The target is an ArsR family transcriptional regulator from a candidate division TA06 bacterium.

Target sequence: MEDMVRAFSALGNRRRFKIVVSLLESGGITVGEISRWHRIHQTAASRHLRKLEIAGLVRGEQRGPHVYYSAEVDSSSLAIRSILGIIKRSPKRRVK

Starting binder: SEEDLVNPAGTDPEIFKFLAPELLKFYAEEADKIKKTNQSKKERKELKEYINAYEAVEKIVPDYKKRLKELLAQ

Every structure and every verdict on binding here is computed rather than measured.

The first trial applies Phe18→Trp + Tyr27→Ala to the starting binder, which serves as the template. In the first helix, Phe18 rests on target Ile86 and Ser90, while Tyr27 touches target Met4 and Leu78 and hydrogen-bonds to Ser82. For this variant, predicted binding deteriorates sharply. The binder shifts, Trp18 trades target Ile86 for Phe17, Ile87 and Lys92, and Ala27 has no lasting contact. Either the added bulk or the lost ring could be responsible.

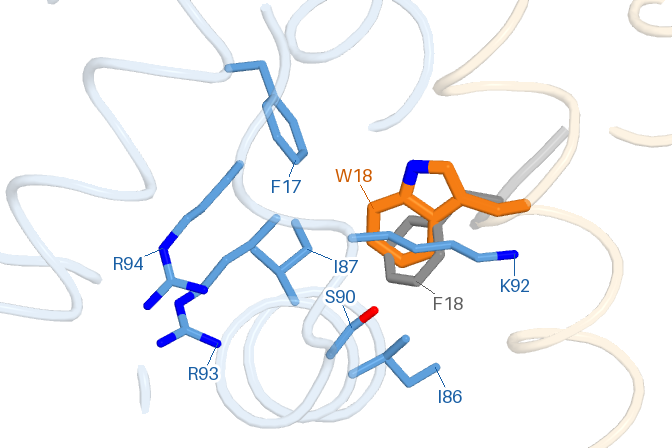
Phe18→Trp near target Phe17, Ile86, Ile87, Ser90 and Lys92, with the old side chain gray, the new one orange and target residues blue. Only one of the repeated predictions is pictured each time, with dashes for its possible hydrogen bonds; some don't hold up in repeat predictions, and the text doesn't count them.

Pro21→Thr + Ala31→Ile alters first-helix residues that make no steady contact with the target. Were the binder to take on both, the expected result would be an improvement in binding, and the variant becomes the template. Neither new residue reaches the target, although binder Leu19 exchanges target Ile83 for Leu11. Removing a proline may steady the helix, but the contacts do not explain the gain.

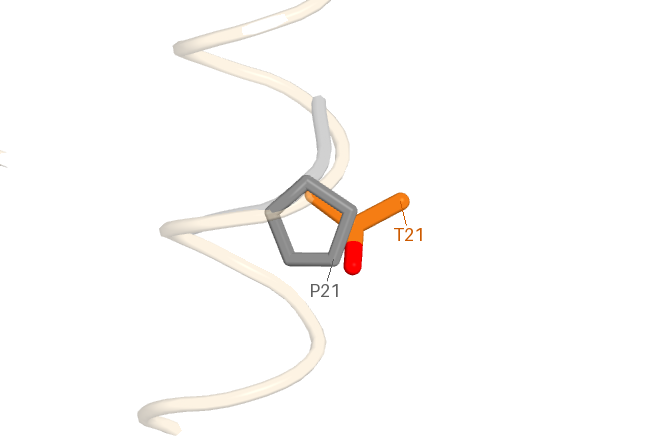
Pro21→Thr, with no target residue close enough to draw.

Tyr50→Asn + Val57→Thr moves to the second helix, where the old residues lie against target Leu78 and Met4, respectively. There is reason to expect that the pair makes binding much weaker. Both replacements only graze those partners, which suggests that polar groups are a poor match for this greasy surface.

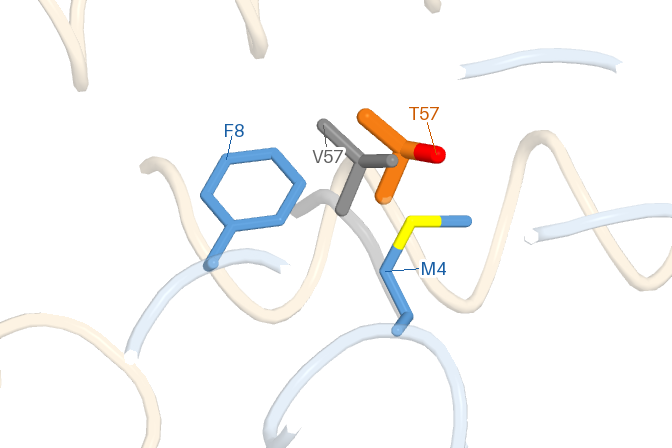
Val57→Thr beside target Met4 and Phe8.

In Asp4→Asn + Asn7→Asp + Lys17→Glu + Lys35→Leu, only Asp4, in the binder's N-terminal loop, starts with a steady partner, a salt bridge to target Arg16. Of the two, template and variant, the better predicted binder is the variant, so all four mutations are carried forward. Asn4 lies on target Met1 and Val5, while the other three stay clear. Binder Val6 now meets target Val5 and Phe8, and Thr11 meets target Gly12. A resettled loop may account for the gain, though no single mutation can be credited.

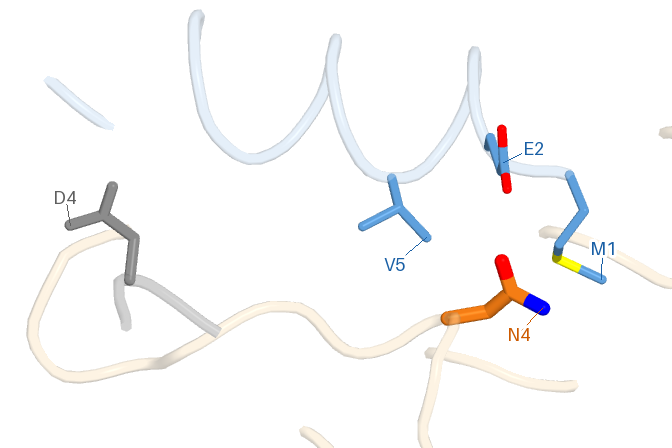
Asp4→Asn near target Met1, Glu2 and Val5, with the old binder laid onto the new pose.

Val6→Gly + Asp12→Gly changes that loop again. Val6 covers target Val5 and Phe8, while Asp12 forms a backbone hydrogen bond with target Gly12 and a salt bridge with Arg14. For this variant, binding probably deteriorates. Gly6 loses touch, and Gly12 only brushes the target. The loop has given up both nonpolar and charged attachments, and glycine may also loosen it.

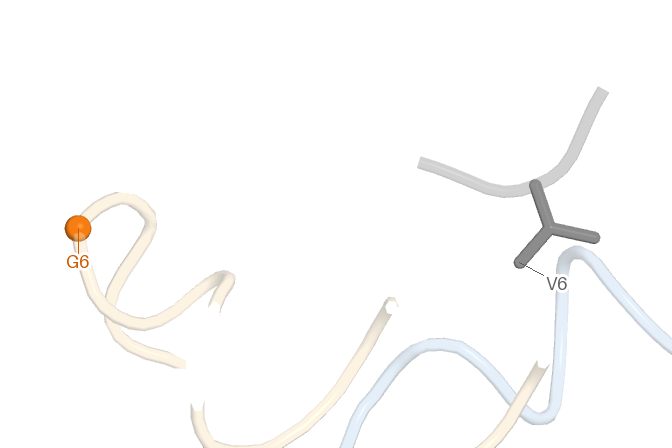
Val6→Gly, with the old binder laid onto the new pose and no target residue within drawing range.

Val6→Glu + Leu19→Asn replaces the same valine along with a first-helix leucine that sits against target Phe8, Leu11 and Ile87. Were the binder to adopt them, the predicted result would be a loss of binding. Glu6 finds no stable partner, and Asn19 lies by target Phe8 and Ile83. An amide among hydrocarbons probably gives up water without gaining hydrogen bonds in return.

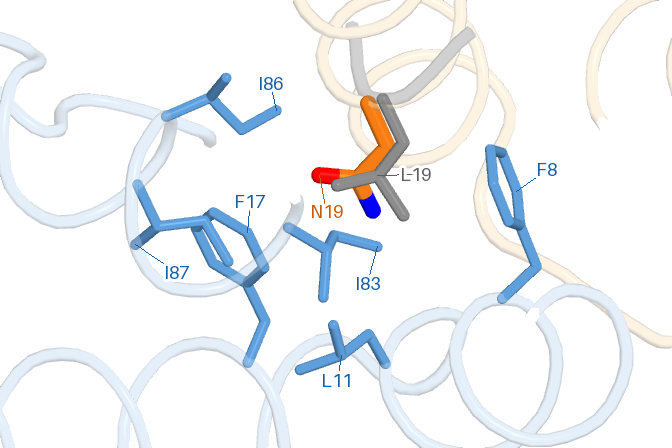
Leu19→Asn among target Phe8, Leu11, Phe17, Ile83, Ile86 and Ile87.

Leu5→Val + Phe26→Leu involves a loop residue that skims target Val5 and a first-helix ring lying on target Ser82. There is reason to expect that binding becomes neither stronger nor weaker, and the template stays. Val5 of the binder remains peripheral, and Leu26 keeps the serine contact, so an aromatic ring seems unnecessary there.

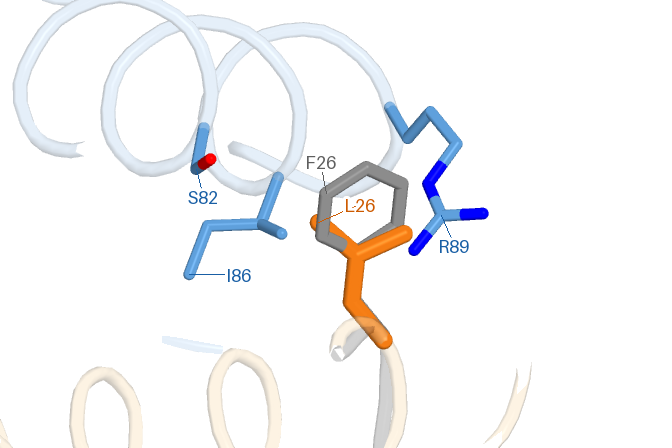
Phe26→Leu near target Ser82, Ile86 and Arg89.

Leu5→Asn + Glu22→Arg pairs that lightly engaged leucine with a first-helix glutamate resting on target Ile86. Between template and variant, the better binder is predicted to be the template. Arg22 still touches the isoleucine, but Asn5 grazes target Lys51, and binder Val6 leaves target Val5 and Phe8. The displaced loop may be the cost, or the added positive charge near a basic stretch of the target.

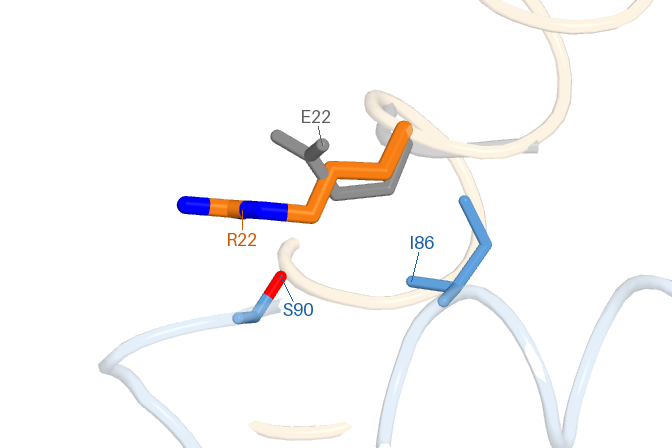
Glu22→Arg beside target Ile86 and Ser90.

Next comes Val6→Asp + Thr11→Phe + Phe26→His + Lys59→Glu. The old residues touch target Val5 and Phe8, Gly12, Ser82 and Met1, in that order. Binding of this variant probably deteriorates. Asp6 gains a hydrogen bond to target Asn13 and a salt bridge to Arg16, Phe11 and His26 barely reach the former partners, and Glu59 stays on target Met1. The new polar bonds apparently do not repay the lost packing.

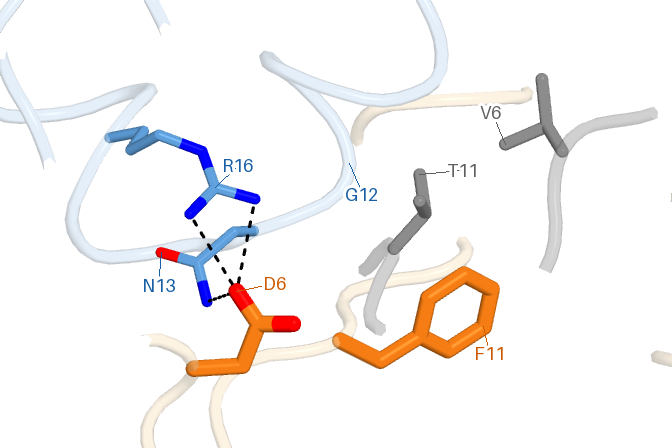
Val6→Asp + Thr11→Phe near target Gly12, Asn13 and Arg16, with the old binder laid onto the new pose.

Asn4→Asp + Gly10→Lys concerns loop residues that respectively rest on target Met1 and Val5 and brush target Ser9, Gly12 and Asn13. Were the binder to take these on, no change in binding would be expected, so the template is retained. Both new residues touch only lightly. Since the aspartate can return without evident cost, Asn4 is unlikely to explain the earlier gain by itself.

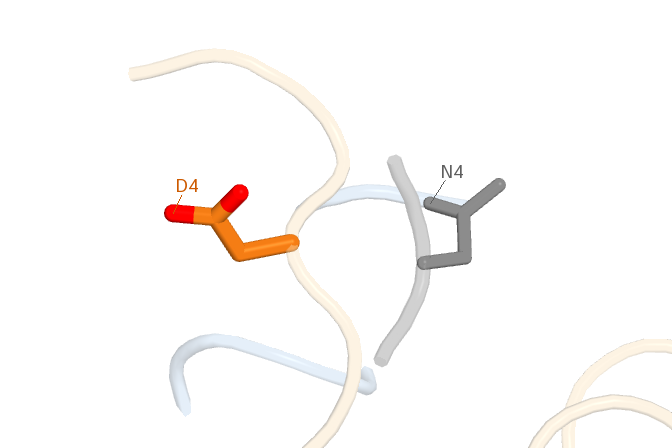
Asn4→Asp, with the old binder laid onto the new pose and no target residue near enough to show.

Phe18→Gly + Leu23→Val returns to the first helix. Phe18 now spans target Phe17, Ile86, Ile87 and Ser90, and Leu23 fits among target Phe8, Ser82, Ile83 and Ile86. There is reason to expect weaker binding. Gly18 has no lasting contact, and Val23 retains only target Phe8 and Ile86. The smaller residues probably leave the hydrophobic surface underfilled, and both favor a helix less.

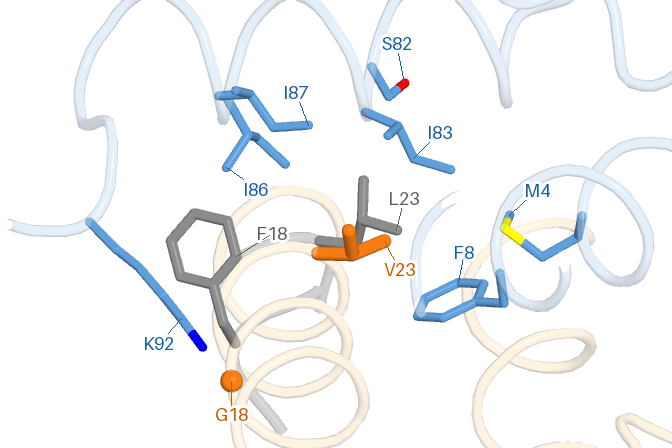
Leu23→Val + Phe18→Gly near target Met4, Phe8, Ser82, Ile83, Ile86 and Ile87.

Asn4→Asp + Gly10→Glu revisits the asparagine on target Met1 and Val5 and the glycine skimming the target near Gly12. Of template and variant, neither is the better predicted binder, and the template stands. Asp4 comes close to the like charge of target Glu2, while Glu10 grazes target Gly12 and Asn13. Binder position 10 accepts either charge, presumably because it engages so little.

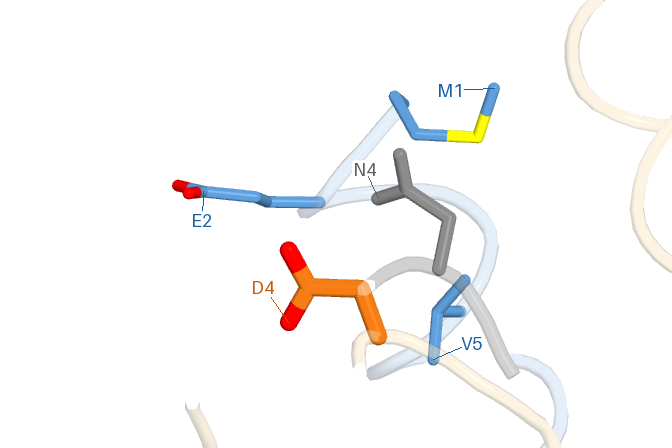
Asn4→Asp beside target Met1, Glu2 and Val5.

Lys59→Ile + Ile60→Leu changes second-helix residues that touch target Met1 and Phe8, respectively. For this variant, binding probably persists unchanged, and the mutations are not kept. Ile59 stays on the methionine, while Leu60 covers target Val5 as well as Phe8. Similar nonpolar contact seems to be available from either set of side chains.

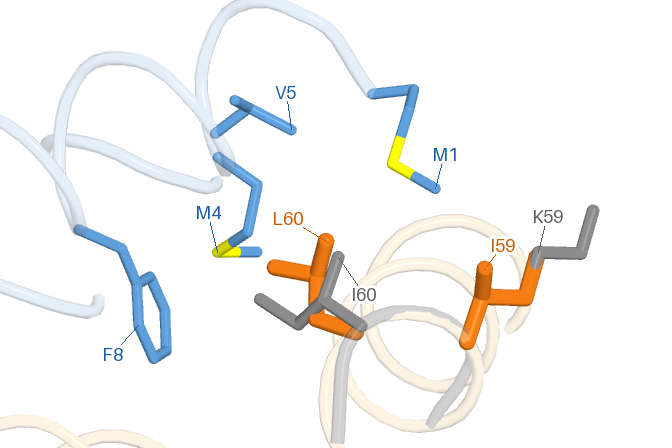
Ile60→Leu + Lys59→Ile against target Met1, Met4, Val5 and Phe8.

Leu5→Ile + Gly10→Ala + Phe18→Leu + Leu19→Phe combines marginal loop positions with the first-helix pair covering target Phe8, Leu11, Phe17, Ile86, Ile87 and Ser90. Were the binder to adopt all four, predicted binding would hold level, so the template remains. The loop contacts stay faint. Leu18 keeps only target Phe17, whereas Phe19 spreads over target Phe8, Leu11, Phe17, Ile83 and Ile87. The larger residue may make up for its smaller neighbor.

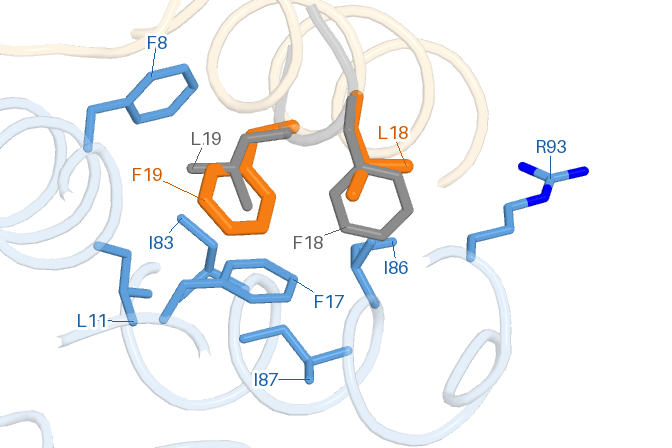
Leu19→Phe + Phe18→Leu among target Phe8, Leu11, Phe17, Ile83, Ile86 and Ile87.

Asp12→Glu + Ala56→Ser alters the loop residue bonded to target Gly12 and Arg14, and a second-helix alanine on target Met1. There is reason to expect binding that is neither stronger nor weaker, leaving the template in place. Glu12 preserves the backbone hydrogen bond and the salt bridge, and Ser56 touches target Met1 and Met4. The acidic group seems to matter more than the length of its arm.

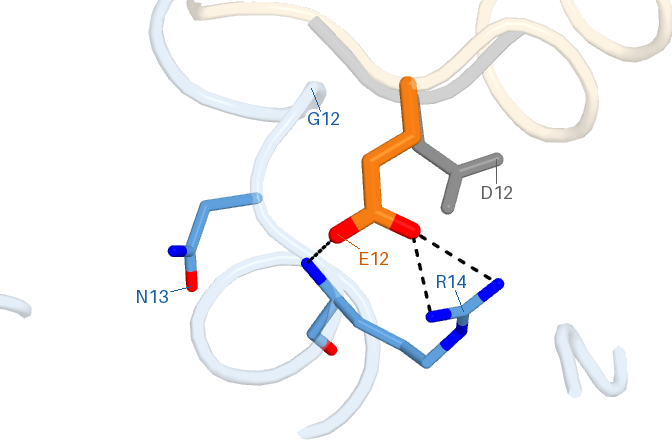
Asp12→Glu beside target Gly12, Asn13 and Arg14.

In Leu5→Ile + Val6→Asn + Asp12→Gln + Glu22→Ile, the first two old residues lie by target Val5, with Val6 also on target Phe8. Asp12 pairs with target Arg14, and Glu22 touches target Ile86. Of the two designs, the better predicted binder is the template, by a wide margin. The binder shifts, and Ile5 and Asn6 lose hold. Gln12 keeps the backbone bond but cannot form the salt bridge, while Ile22 stays on target Ile86. Losing the loop's nonpolar and ionic attachments together is a plausible cause.

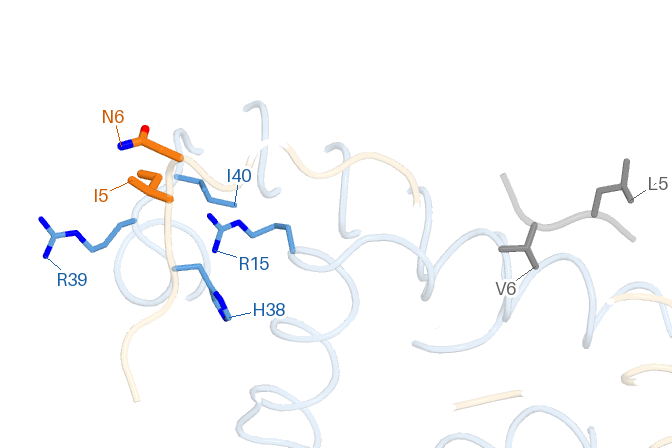
Leu5→Ile + Val6→Asn near target Arg15, His38, Arg39 and Ile40, with the old binder laid onto the new pose.

Val6→Ala + Leu23→Ile + Tyr27→Phe + Glu49→Tyr spans the loop and both helices. Val6 and Leu23 share target Phe8, Leu23 and Tyr27 share target Ser82, and Glu49 grazes target Leu78. Binding of this variant probably deteriorates severely. Ala6 disengages, Ile23 loses target Ser82 and Ile86, and Phe27 keeps only target Met4. Tyr49 settles on target Leu78 and hydrogen-bonds to the backbone of Ala79, apparently too little to offset those losses.

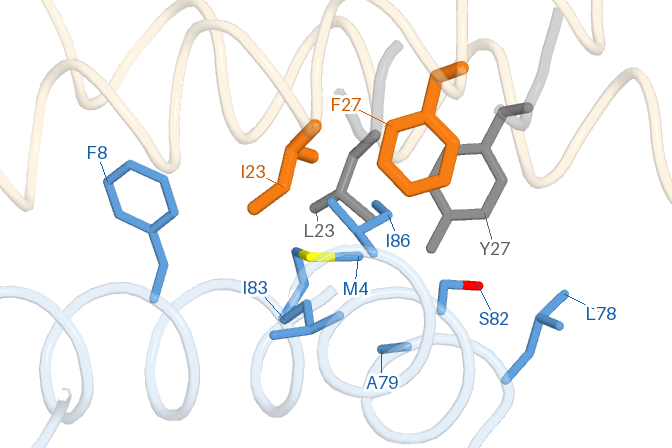
Leu23→Ile + Tyr27→Phe near target Met4, Phe8, Leu78, Ser82, Ile83 and Ile86.

Leu5→Val + Phe26→Leu + Tyr27→Phe + Arg44→Lys includes both rings on target Ser82, with Tyr27 also hydrogen-bonding to it and touching target Met4. Leu5 skims the target, and Arg44 has no steady partner. Were the binder to take these on, the predicted result would be no change, and the template holds. Binder positions 5 and 44 behave as before, Leu26 keeps the serine, and Phe27 covers target Met4 and Ser82. The tyrosine hydroxyl thus looks dispensable, pointing to other mutations for the previous trial's loss.

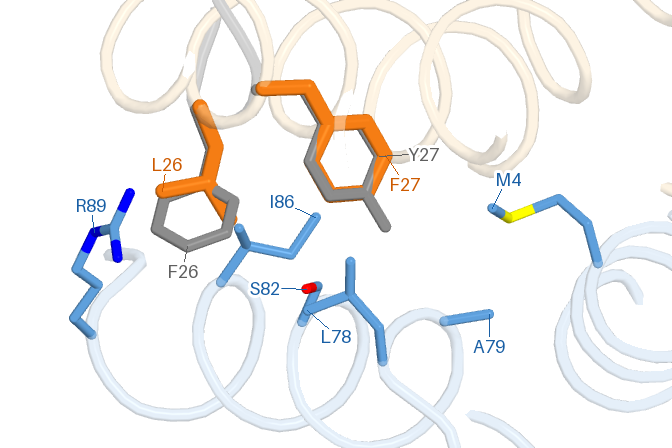
Tyr27→Phe + Phe26→Leu near target Met4, Leu78, Ser82 and Ile86.

Glu29→Ser + Pro62→Lys changes a residue in each helix, neither in steady contact with the target. There is reason to expect that the pair makes binding stronger, and it joins the template. The new residues also stay clear, while binder Ile60 gains target Met4 and Val5 and a few contacts lapse elsewhere. Replacing the proline may help the second helix sit well, but the contacts leave the cause unsettled.

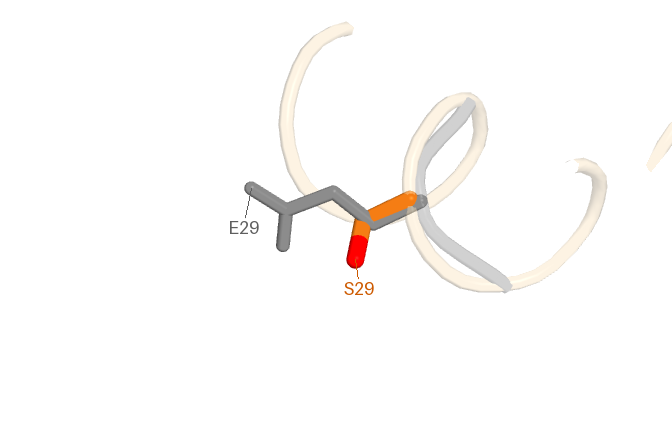
Glu29→Ser, with no target residue close enough to draw.

This template is the best design overall, with a confidently modelled interface and far better predicted binding than the start. It carries Asp4→Asn + Asn7→Asp + Lys17→Glu + Pro21→Thr + Glu29→Ser + Ala31→Ile + Lys35→Leu + Pro62→Lys.

Final binder: SEENLVDPAGTDPEIFEFLATELLKFYASEIDKILKTNQSKKERKELKEYINAYEAVEKIVKDYKKRLKELLAQ

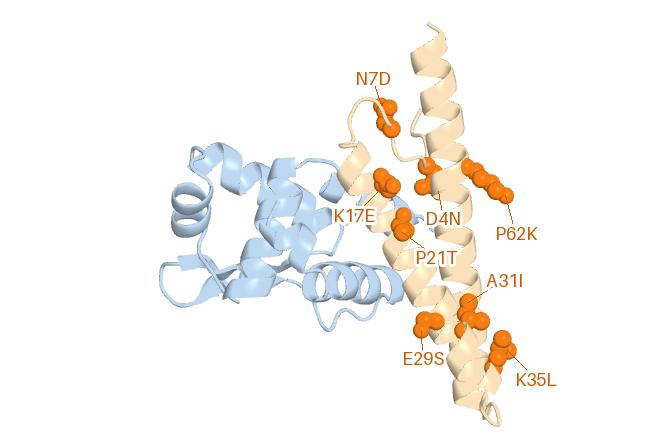
The final complex, with the target pale blue, the binder pale orange and side chains that differ from the start as orange spheres.

The predictions favor a binder that covers the target's hydrophobic helical surface, from Met4, Val5 and Phe8 across to Leu78, Ile83, Ile86 and Ile87. On the binder's first helix, that means large nonpolar residues at 18 and 19, leucine at 23, and an aromatic ring at 27, whose hydroxyl is optional. On the second, it means keeping Tyr50, Val57 and an aliphatic residue at 60. In the loop, the predictions favor Val6 against target Val5 and Phe8, and an acid at 12 to pair with target Arg14. Binder positions 10, 26, 56 and 59 appear more tolerant.

They disfavor polar or much smaller replacements at the main nonpolar positions, β-branched residues at 23, and new polar bonds acquired at the expense of packing. The predicted gains come from sets of mutations mostly outside the interface, including the removal of helical prolines. Because the mutations come in groups, these preferences for individual positions remain inferences.